# Nanobody side chains at a YukD family protein surface

The site on this Ligilactobacillus type VII secretion protein, a member of the YukD family, posed a mixed chemical problem. Its strands carried charged and polar side chains, while the helical surface beside them was largely nonpolar. A binder had to cover both, giving new partners to the polar groups it took away from water.

Target sequence: MDEQLIRIGLKYAGTVYDLQVSKKTTLKLLAEQLGPALAVVNVNLPAKFELHLLNKALTLDENVPLQAYPLGNGDQFEVSVRKENDDDK

Starting nanobody (VHH): EVQLLESGGGEVQPGGSLRLSCAASGFTISDSWMSWYRQAPGKQREWVSYIDDDGDTDYAESVKGRFTISRDNAKNTLYLQMSSLRAEDTAVYYCAKTDIAGIVGGITVLENVWGQGTLVTVKP

The predicted pose of the binder on its target:
């Protein structure tokens, strides 16, 4: 039952939030749903942000499902706020 | 009030074994997801293992085959049996009660209540 699910940590503002998500999701889809999801625990994410994998030398394409990468339970992502001059995407 | 108290940490030689205990009060551990985490000096906390309310277990890849999570429901106590210990296992180990805070958009949001931690040091 849990072979398609992964437990990840989301680091934001010095706190790590534990989530369980489908390995079939992407960073882009996660980012779209994280705001509503973290509101459950009274956390307000910024309107625009990016997700970055921590502690691994692995670059993720935000549109590629997580299952395509060697990710395991306990991997962590950090919420990064986009800097100024964000008119190019 | 939920309370978690870890014990059993200490100094051990490489290849040695330790059993950590986590005495729980204020809730029934057999109805909960229980987890172990660890935090090495200067590093972020990392997940080690869980046991869920159905008794299913899983482990971080770095500890599979060396660590075993278990519980004694009559004593309301969680355990982590550690063997074949390595220097990289040196950390403060935390017991956690994990709850589902909510499910939104296919994301299950989890919350942990933490114990105070117990130090494990693997020395040459």
């Amino acid at each position: 039952m849990d072979e398609q699910l992964i437990r990840i940590g989301l680091k934001y503002a010095g706190t790590v939030y534990d989530l369980q998500v489908s390995k079939k999701t992407t960073l882009k889809l996660l980012a779209e749903q994280l705001g509503p999801a973290l509101a459950v625990v009274n956390v307000n994410l910024p309107a625009k942000f990016e997700l970055h994998l921590l502690n691994k030398a692995l670059t993720l394409d935000e549109n590629v499902p997580l299952q395509a990468y060697p990710l395991g339970n306990g991997d962590q992502f950090e919420v990064s706020v986009r800097k100024e001059n964000d008119d190019d995407k | 009030e939920v309370q978690l108290l870890e014990s059993g940490g200490g100094e051990v030689q490489p290849g040695g074994s330790l059993r950590l205990s986590c005495a729980a009060s204020g809730f029934t551990i057999s109805d909960s997801w229980m987890s172990w985490y660890r935090q090495a000096p200067g590093k972020q906390r990392e997940w080690v293992s869980y046991i869920d309310d159905d008794g299913d277990t899983d482990y971080a890849e770095s500890v599979k085959g060396r660590f075993t999570i278990s519980r004694d429901n009559a004593k309301n106590t969680l355990y982590l049996q550690m063997s074949s210990l390595r220097a990289e296992d040196t950390a403060v180990y935390y017991c956690a009660k994990t709850d589902i805070a909510g499910i939104v958009g296919g994301i299950t949001v989890l919350e942990n209540v933490w114990g105070q931690g117990t130090l494990v040091t693997v020395k040459p």

All structures and binding outcomes here were computed rather than measured. Residues are numbered sequentially along each chain, not by an antibody scheme. Each mutant was made from the template, meaning the best design so far, and compared with it. Edits always refer to the binder.

## The charged strands and their rim

The first mutant was T98D/N112H, with both edits in CDR3. T98 had only grazed target R7, while N112 had hydrogen bonded to target D18. The pair was predicted to strengthen binding and became the template. D98 formed a salt bridge with R7, and H112 kept the D18 hydrogen bond while also resting against that residue. Binder Y50 and D52 gained contacts with target M1. Pairing the arginine with a carboxylate probably helped, although neither edit was tested alone.

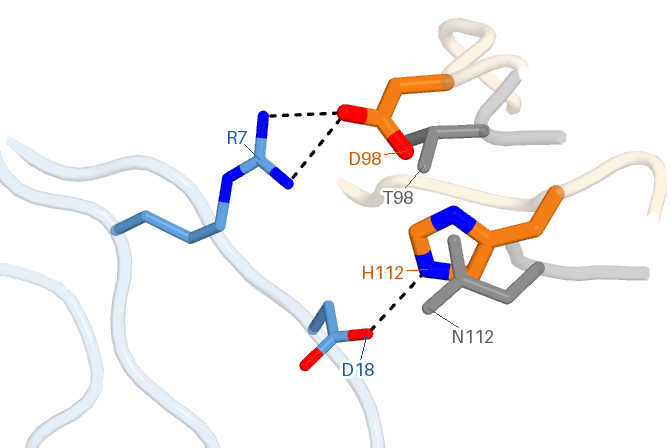
T98D/N112H beside target R7 and D18, with old side chains in gray, new ones in orange and target residues in blue. Throughout, dashed lines are the polar contacts of just the one model drawn; some don't hold up in repeat predictions, and the text doesn't count them.

Y50I/H112N replaced a CDR2 tyrosine that lay against target M1 and N73, hydrogen bonding to the latter, and reverted the histidine at target D18. Predicted binding weakened. I50 scarcely reached target R7, N112 kept only the hydrogen bond, and binder S35 lost its bond to R7. Both smaller side chains seemed to cover less of the target.

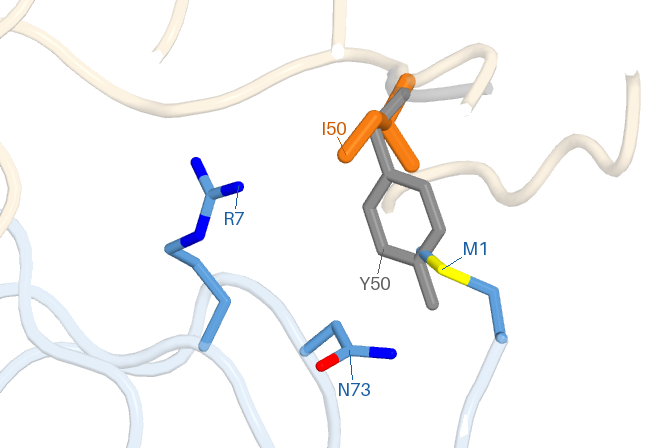
Y50I with target M1, R7 and N73.

## The helical face and neighbouring loops

In A101N/V109Y, the alanine had sat at the fringe of target V40 and V41, and the valine had nestled among target L19, A37 and V41. This mutant was predicted to weaken binding greatly. The complex could not be modelled with confidence, so no new contacts could be assigned. Tyrosine may have been too large for the valine's space, but a cost from the polar asparagine could not be excluded.

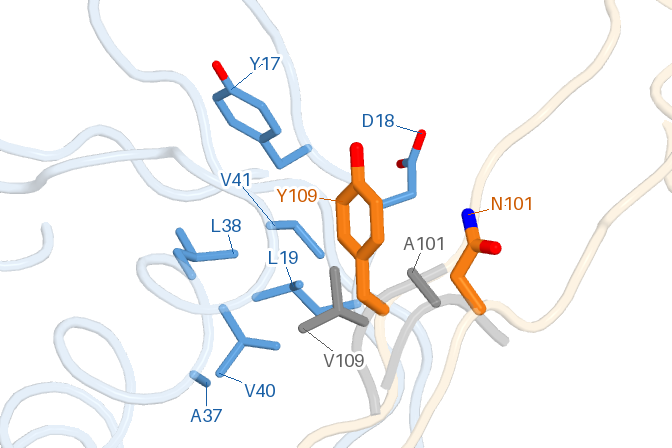
A101N/V109Y with target residues including L19, A37, V40 and V41.

Y50N/V109I changed the same valine, along with the tyrosine at target M1 and N73. The models indicated weaker binding. I109 retained all three nonpolar partners, and binder G105 gained a backbone hydrogen bond to target Q33. N50, however, only brushed target R7, and binder D52 lost its bond to the M1 backbone. The contacts pointed more toward the missing tyrosine than toward the isoleucine.

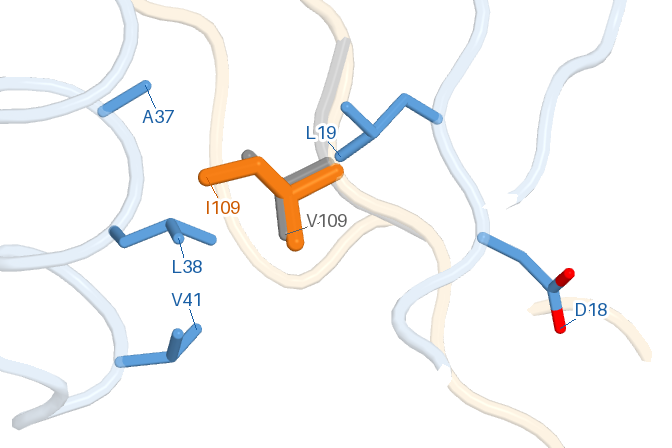
V109I near target L19, A37, L38 and V41.

W33D/G106D introduced two aspartates. Binder W33, in CDR1, had leaned on target Q20, and G106 had made marginal contact with target Q20 and V21. Together the edits were predicted to strengthen binding, and both were carried forward. D33 had no consistent partner, while D106 made a backbone hydrogen bond to target Q33. Replacing a flexible glycine may have steadied CDR3, but the contacts did not show what either charge contributed.

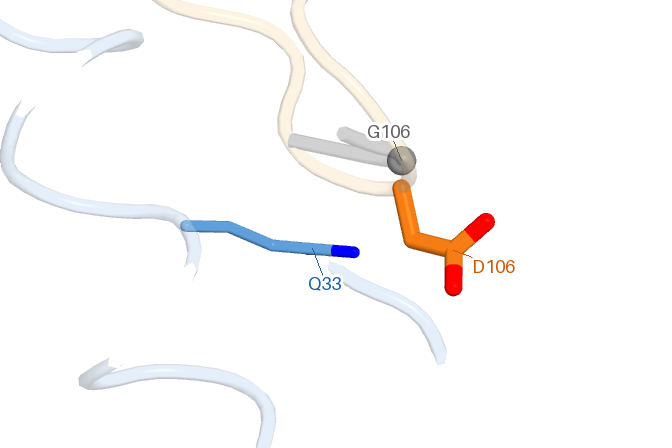
G106D beside target Q33.

## The strand charges and the pocket between strand and helix

D52N/D98R altered two binder aspartates, one bonded to the backbone of target M1 and the other paired with target R7. A large loss of binding strength was predicted. N52 had no lasting contact. R98 formed a salt bridge with target D18 but also brought a positive charge close to R7, which lost its hydrogen bonds with binder S35 and Y37. Repulsion and the lost bonds probably outweighed the new bridge.

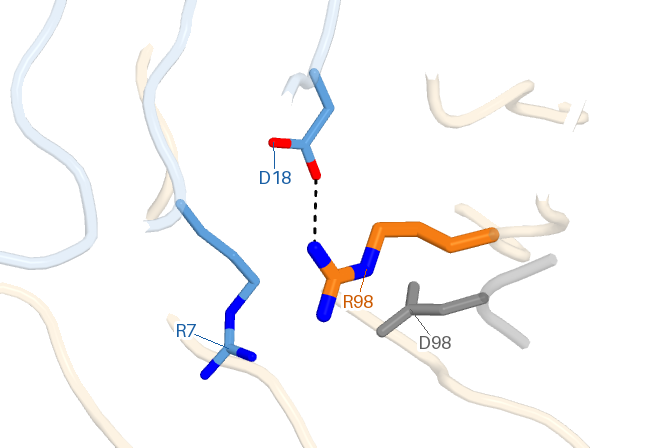
D98R with target R7 and D18.

Y50M/I107T exchanged the tyrosine at target M1 and an isoleucine seated in a pocket formed by target L19, V21, L30, Q33, L34 and A37. Binding was expected to weaken. T107 hydrogen bonded to Q33 but no longer reached L30 or L34. M50 only skimmed target R7, and the bond from binder D52 to M1 disappeared. The added polar contacts apparently did not repay the losses at the two sites.

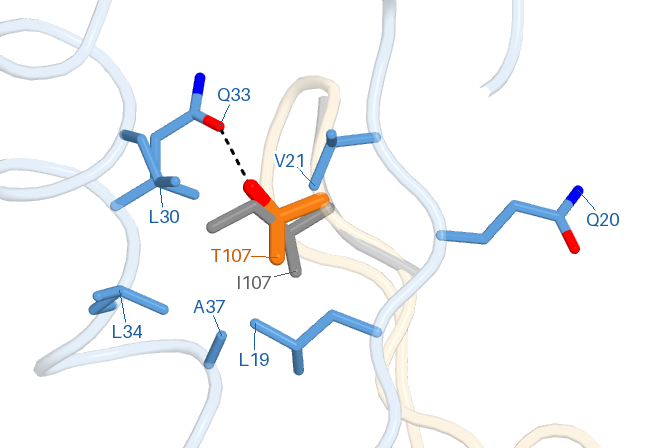
I107T among target L19, V21, L30, Q33, L34 and A37.

## The strand pairing and the sides of CDR3

Before D106S/L110Y, D106 had its backbone bond to target Q33, and L110 lay across target R7 and D18, pairing backbone to backbone with D18. The mutant was predicted to bind more weakly. S106 added a hydrogen bond to Q33, and Y110 extended to target L19 and Q20, yet binder S35 and D52 lost their bonds to target R7 and M1, respectively. The larger ring may have displaced neighbouring contacts while making its own.

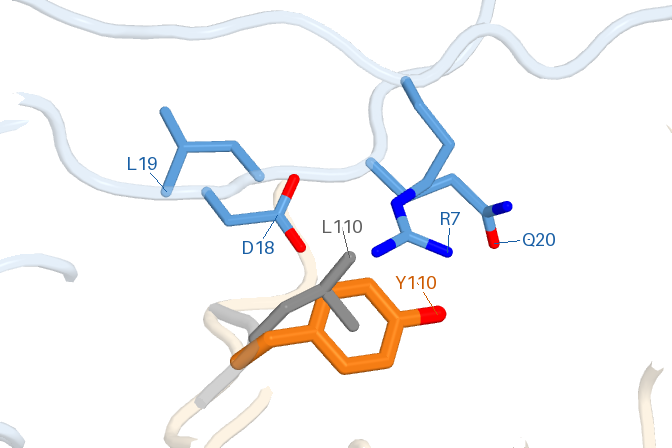
L110Y with target R7, D18, L19 and Q20.

A101I/D106N enlarged the alanine near target V40 and V41 and neutralized the aspartate at target Q33. This combination weakened computed binding. I101 settled against V40, and N106 met target T25 while keeping the backbone bond. Elsewhere, binder W47 lost contact with target G74, and binder I107 with target V21. Gains at the edge may have cost some fit in the pocket.

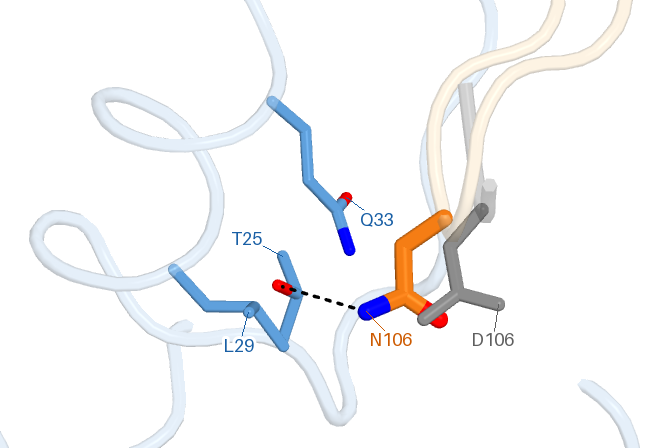
D106N near target T25, L29 and Q33.

Y50H/L110G replaced the tyrosine on target M1 and removed the side chain covering target R7 and D18. Predicted binding fell sharply. H50 moved against R7, and G110 kept only the backbone pairing with D18. Binder S35, D52 and D106 all lost hydrogen bonds to the target. Glycine probably both uncovered the strand and loosened the loop, although the histidine may have shared the cost.

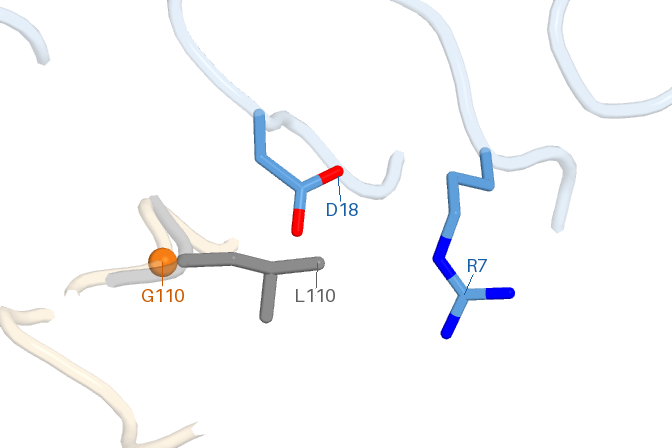
L110G beside target R7 and D18.

D98G/I107A trimmed the salt bridge partner of target R7 and the isoleucine in the nonpolar pocket. The result was much weaker modelled binding. G98 made no persistent contact, and A107 only grazed the pocket lining. Binder D33 took up a salt bridge with R7, while binder Y37 lost its hydrogen bond there. The substitute bridge apparently could not offset the loss of D98 and a largely empty pocket.

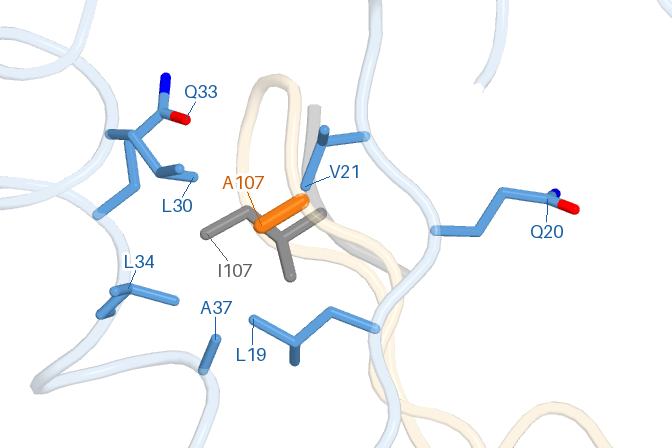
I107A with target L19, V21, L30, Q33, L34 and A37.

## CDR1, CDR2 and the target's loops

D52V/D58L put nonpolar side chains in place of aspartates that hydrogen bonded to the target M1 backbone and target N73, respectively. These edits were predicted to weaken binding substantially. V52 had no stable contact, and L58 hardly reached N73. Neither side chain could accept a hydrogen bond, which was the likely cause.

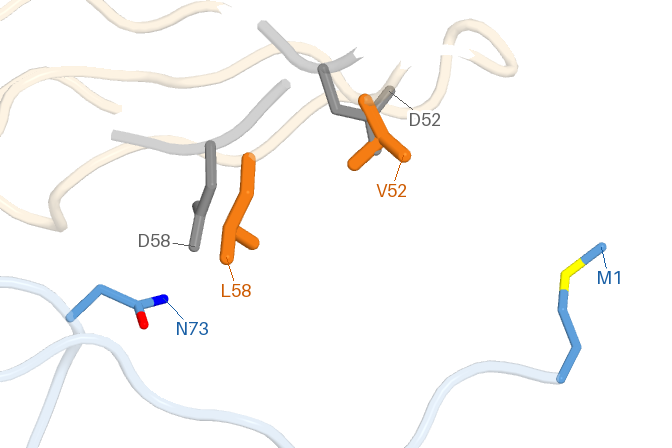
D52V/D58L with target M1 and N73.

I29V/T57I changed one residue in CDR1 and one in CDR2, neither in regular contact with the target. Binding was predicted to strengthen, and the template took on both edits. The new residues also stayed out of contact, but framework Q44 of the binder gained a hydrogen bond to target Q76. An indirect effect on the binder's shape was possible, though the contacts offered no clear explanation.

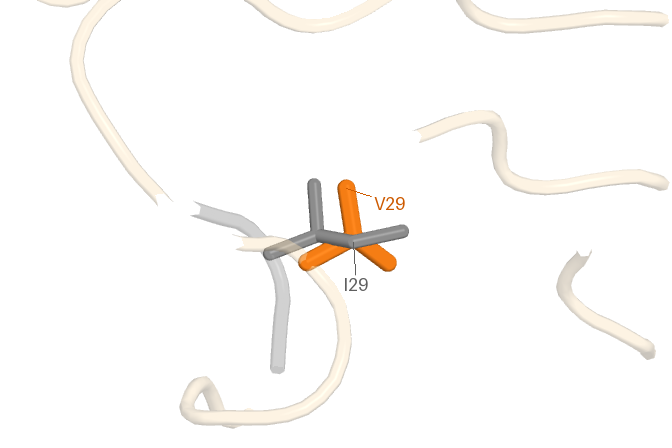
I29V, with no target residue close enough to be drawn.

## The polar network around target R7

D98W/D106M replaced the aspartates that engaged target R7 and Q33 with larger, uncharged residues. The prediction was for far weaker binding. W98 lay against R7, and M106 touched target T25 while preserving the backbone bond. Binder D33 bridged to R7, but binder S35 and Y37 lost their bonds to it, and Y37 no longer pressed against target D18. The bulky indole probably disturbed this polar cluster.

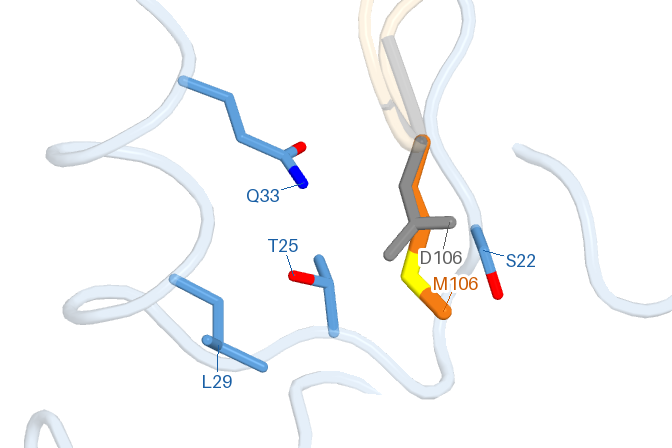
D106M near target S22, T25, L29 and Q33.

In S35K/T108N, the serine had hydrogen bonded to target R7, and the threonine had rested on target Q20 and paired with its backbone. Computed binding weakened severely. N108 kept those contacts and added a hydrogen bond, whereas K35 placed a positive charge beside R7. Binder Y37 lost packing against target D18, as did binder Q44 against target K11 and V16. The charge and length of lysine seemed the likelier cause.

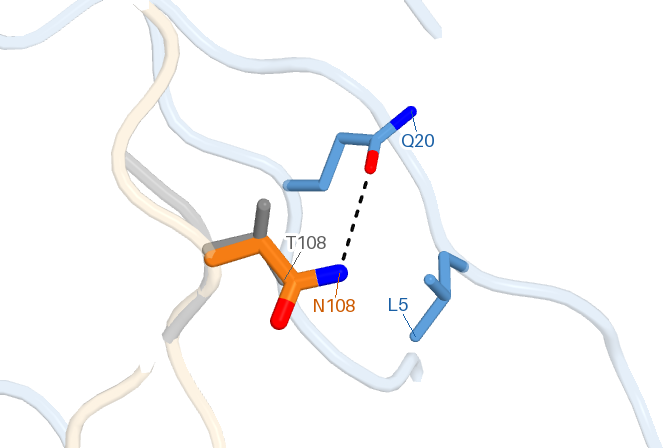
T108N with target L5 and Q20.

## CDR3 along the helix and strand

D56I/I107G changed an aspartate at the edge of target M1 and removed the side chain that occupied the pocket. It was predicted to weaken binding by a wide margin. I56 found no regular partner, and G107 only brushed target Q20 and V21. Binder V104 and V109 shifted their contacts along the helix, and D106 lost its bond to target Q33. This suggested that I107 both filled the pocket and positioned the surrounding loop.

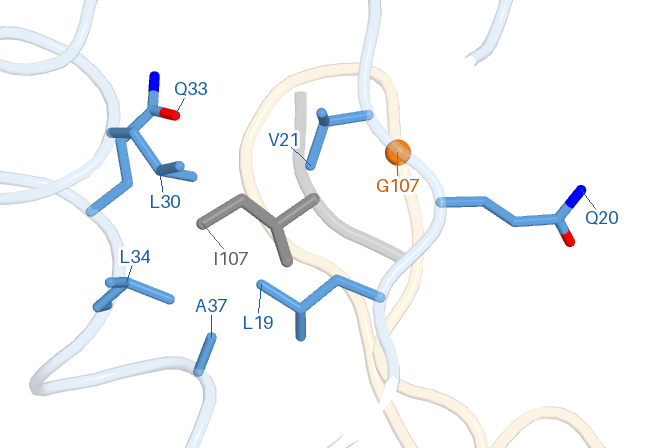
I107G among target L19, Q20, V21, L30, Q33, L34 and A37.

G105L/L110I altered a glycine just within reach of target Q33 and the leucine over target R7 and D18. Expected binding was much weaker. L105 rested against Q33, and I110 kept its D18 contacts, but neither I110 nor binder W47 now packed against R7. Isoleucine branches closer to the backbone than leucine and may have covered the arginine poorly. The loop may also have needed the conformational freedom of G105.

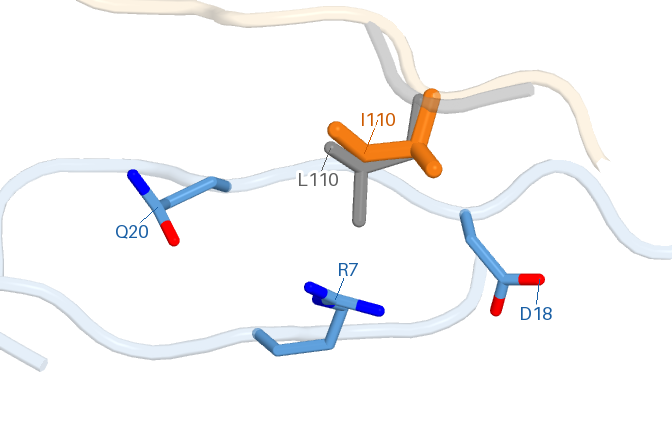
L110I beside target R7, D18 and Q20.

## The whole interface

The best design carried I29V/W33D/T57I/T98D/G106D/N112H. It was predicted to bind far more strongly than the starting nanobody, and its interface was modelled with confidence.

Final sequence: EVQLLESGGGEVQPGGSLRLSCAASGFTVSDSDMSWYRQAPGKQREWVSYIDDDGDIDYAESVKGRFTISRDNAKNTLYLQMSSLRAEDTAVYYCAKDDIAGIVGDITVLEHVWGQGTLVTVKP

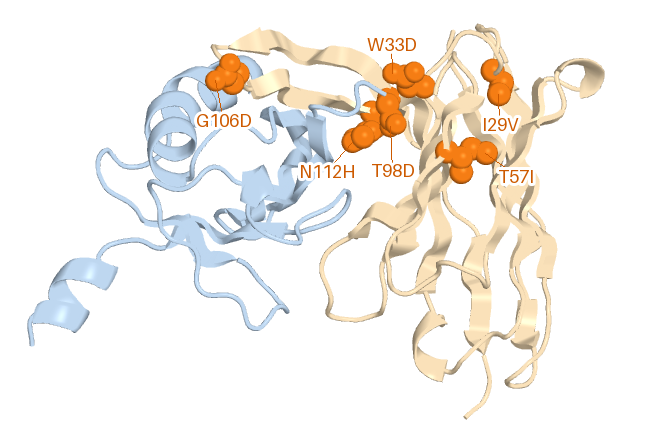
The final complex, with the target in pale blue, the binder in pale orange and side chains that differ from the start as orange spheres.

The predictions favored a CDR3 that paired its backbone with target Q20 and D18, through T108 and L110, and presented well-fitted aliphatic side chains. Binder I107 filled the pocket between strand and helix, V109 met target L19, A37 and V41, and L110 covered target R7 and D18. Around those two charges, the favored binder had aspartate at 98, a small hydrogen bonding serine at 35, and Y37 and H112 at D18. At the rim, it kept Y50 and D52 at target M1, D58 at target N73, and a backbone bond from D106 to target Q33.

Because edits came in pairs, preferences at single positions remained inferences. The predictions disfavored mutants that put positive charge or extra bulk near target R7, shrank binder position 107, placed tyrosine at 109, replaced Y50 or L110, or made D52 and D58 nonpolar. Extra contacts generally did not improve predicted binding when they came at the expense of the filled pocket or the network around R7.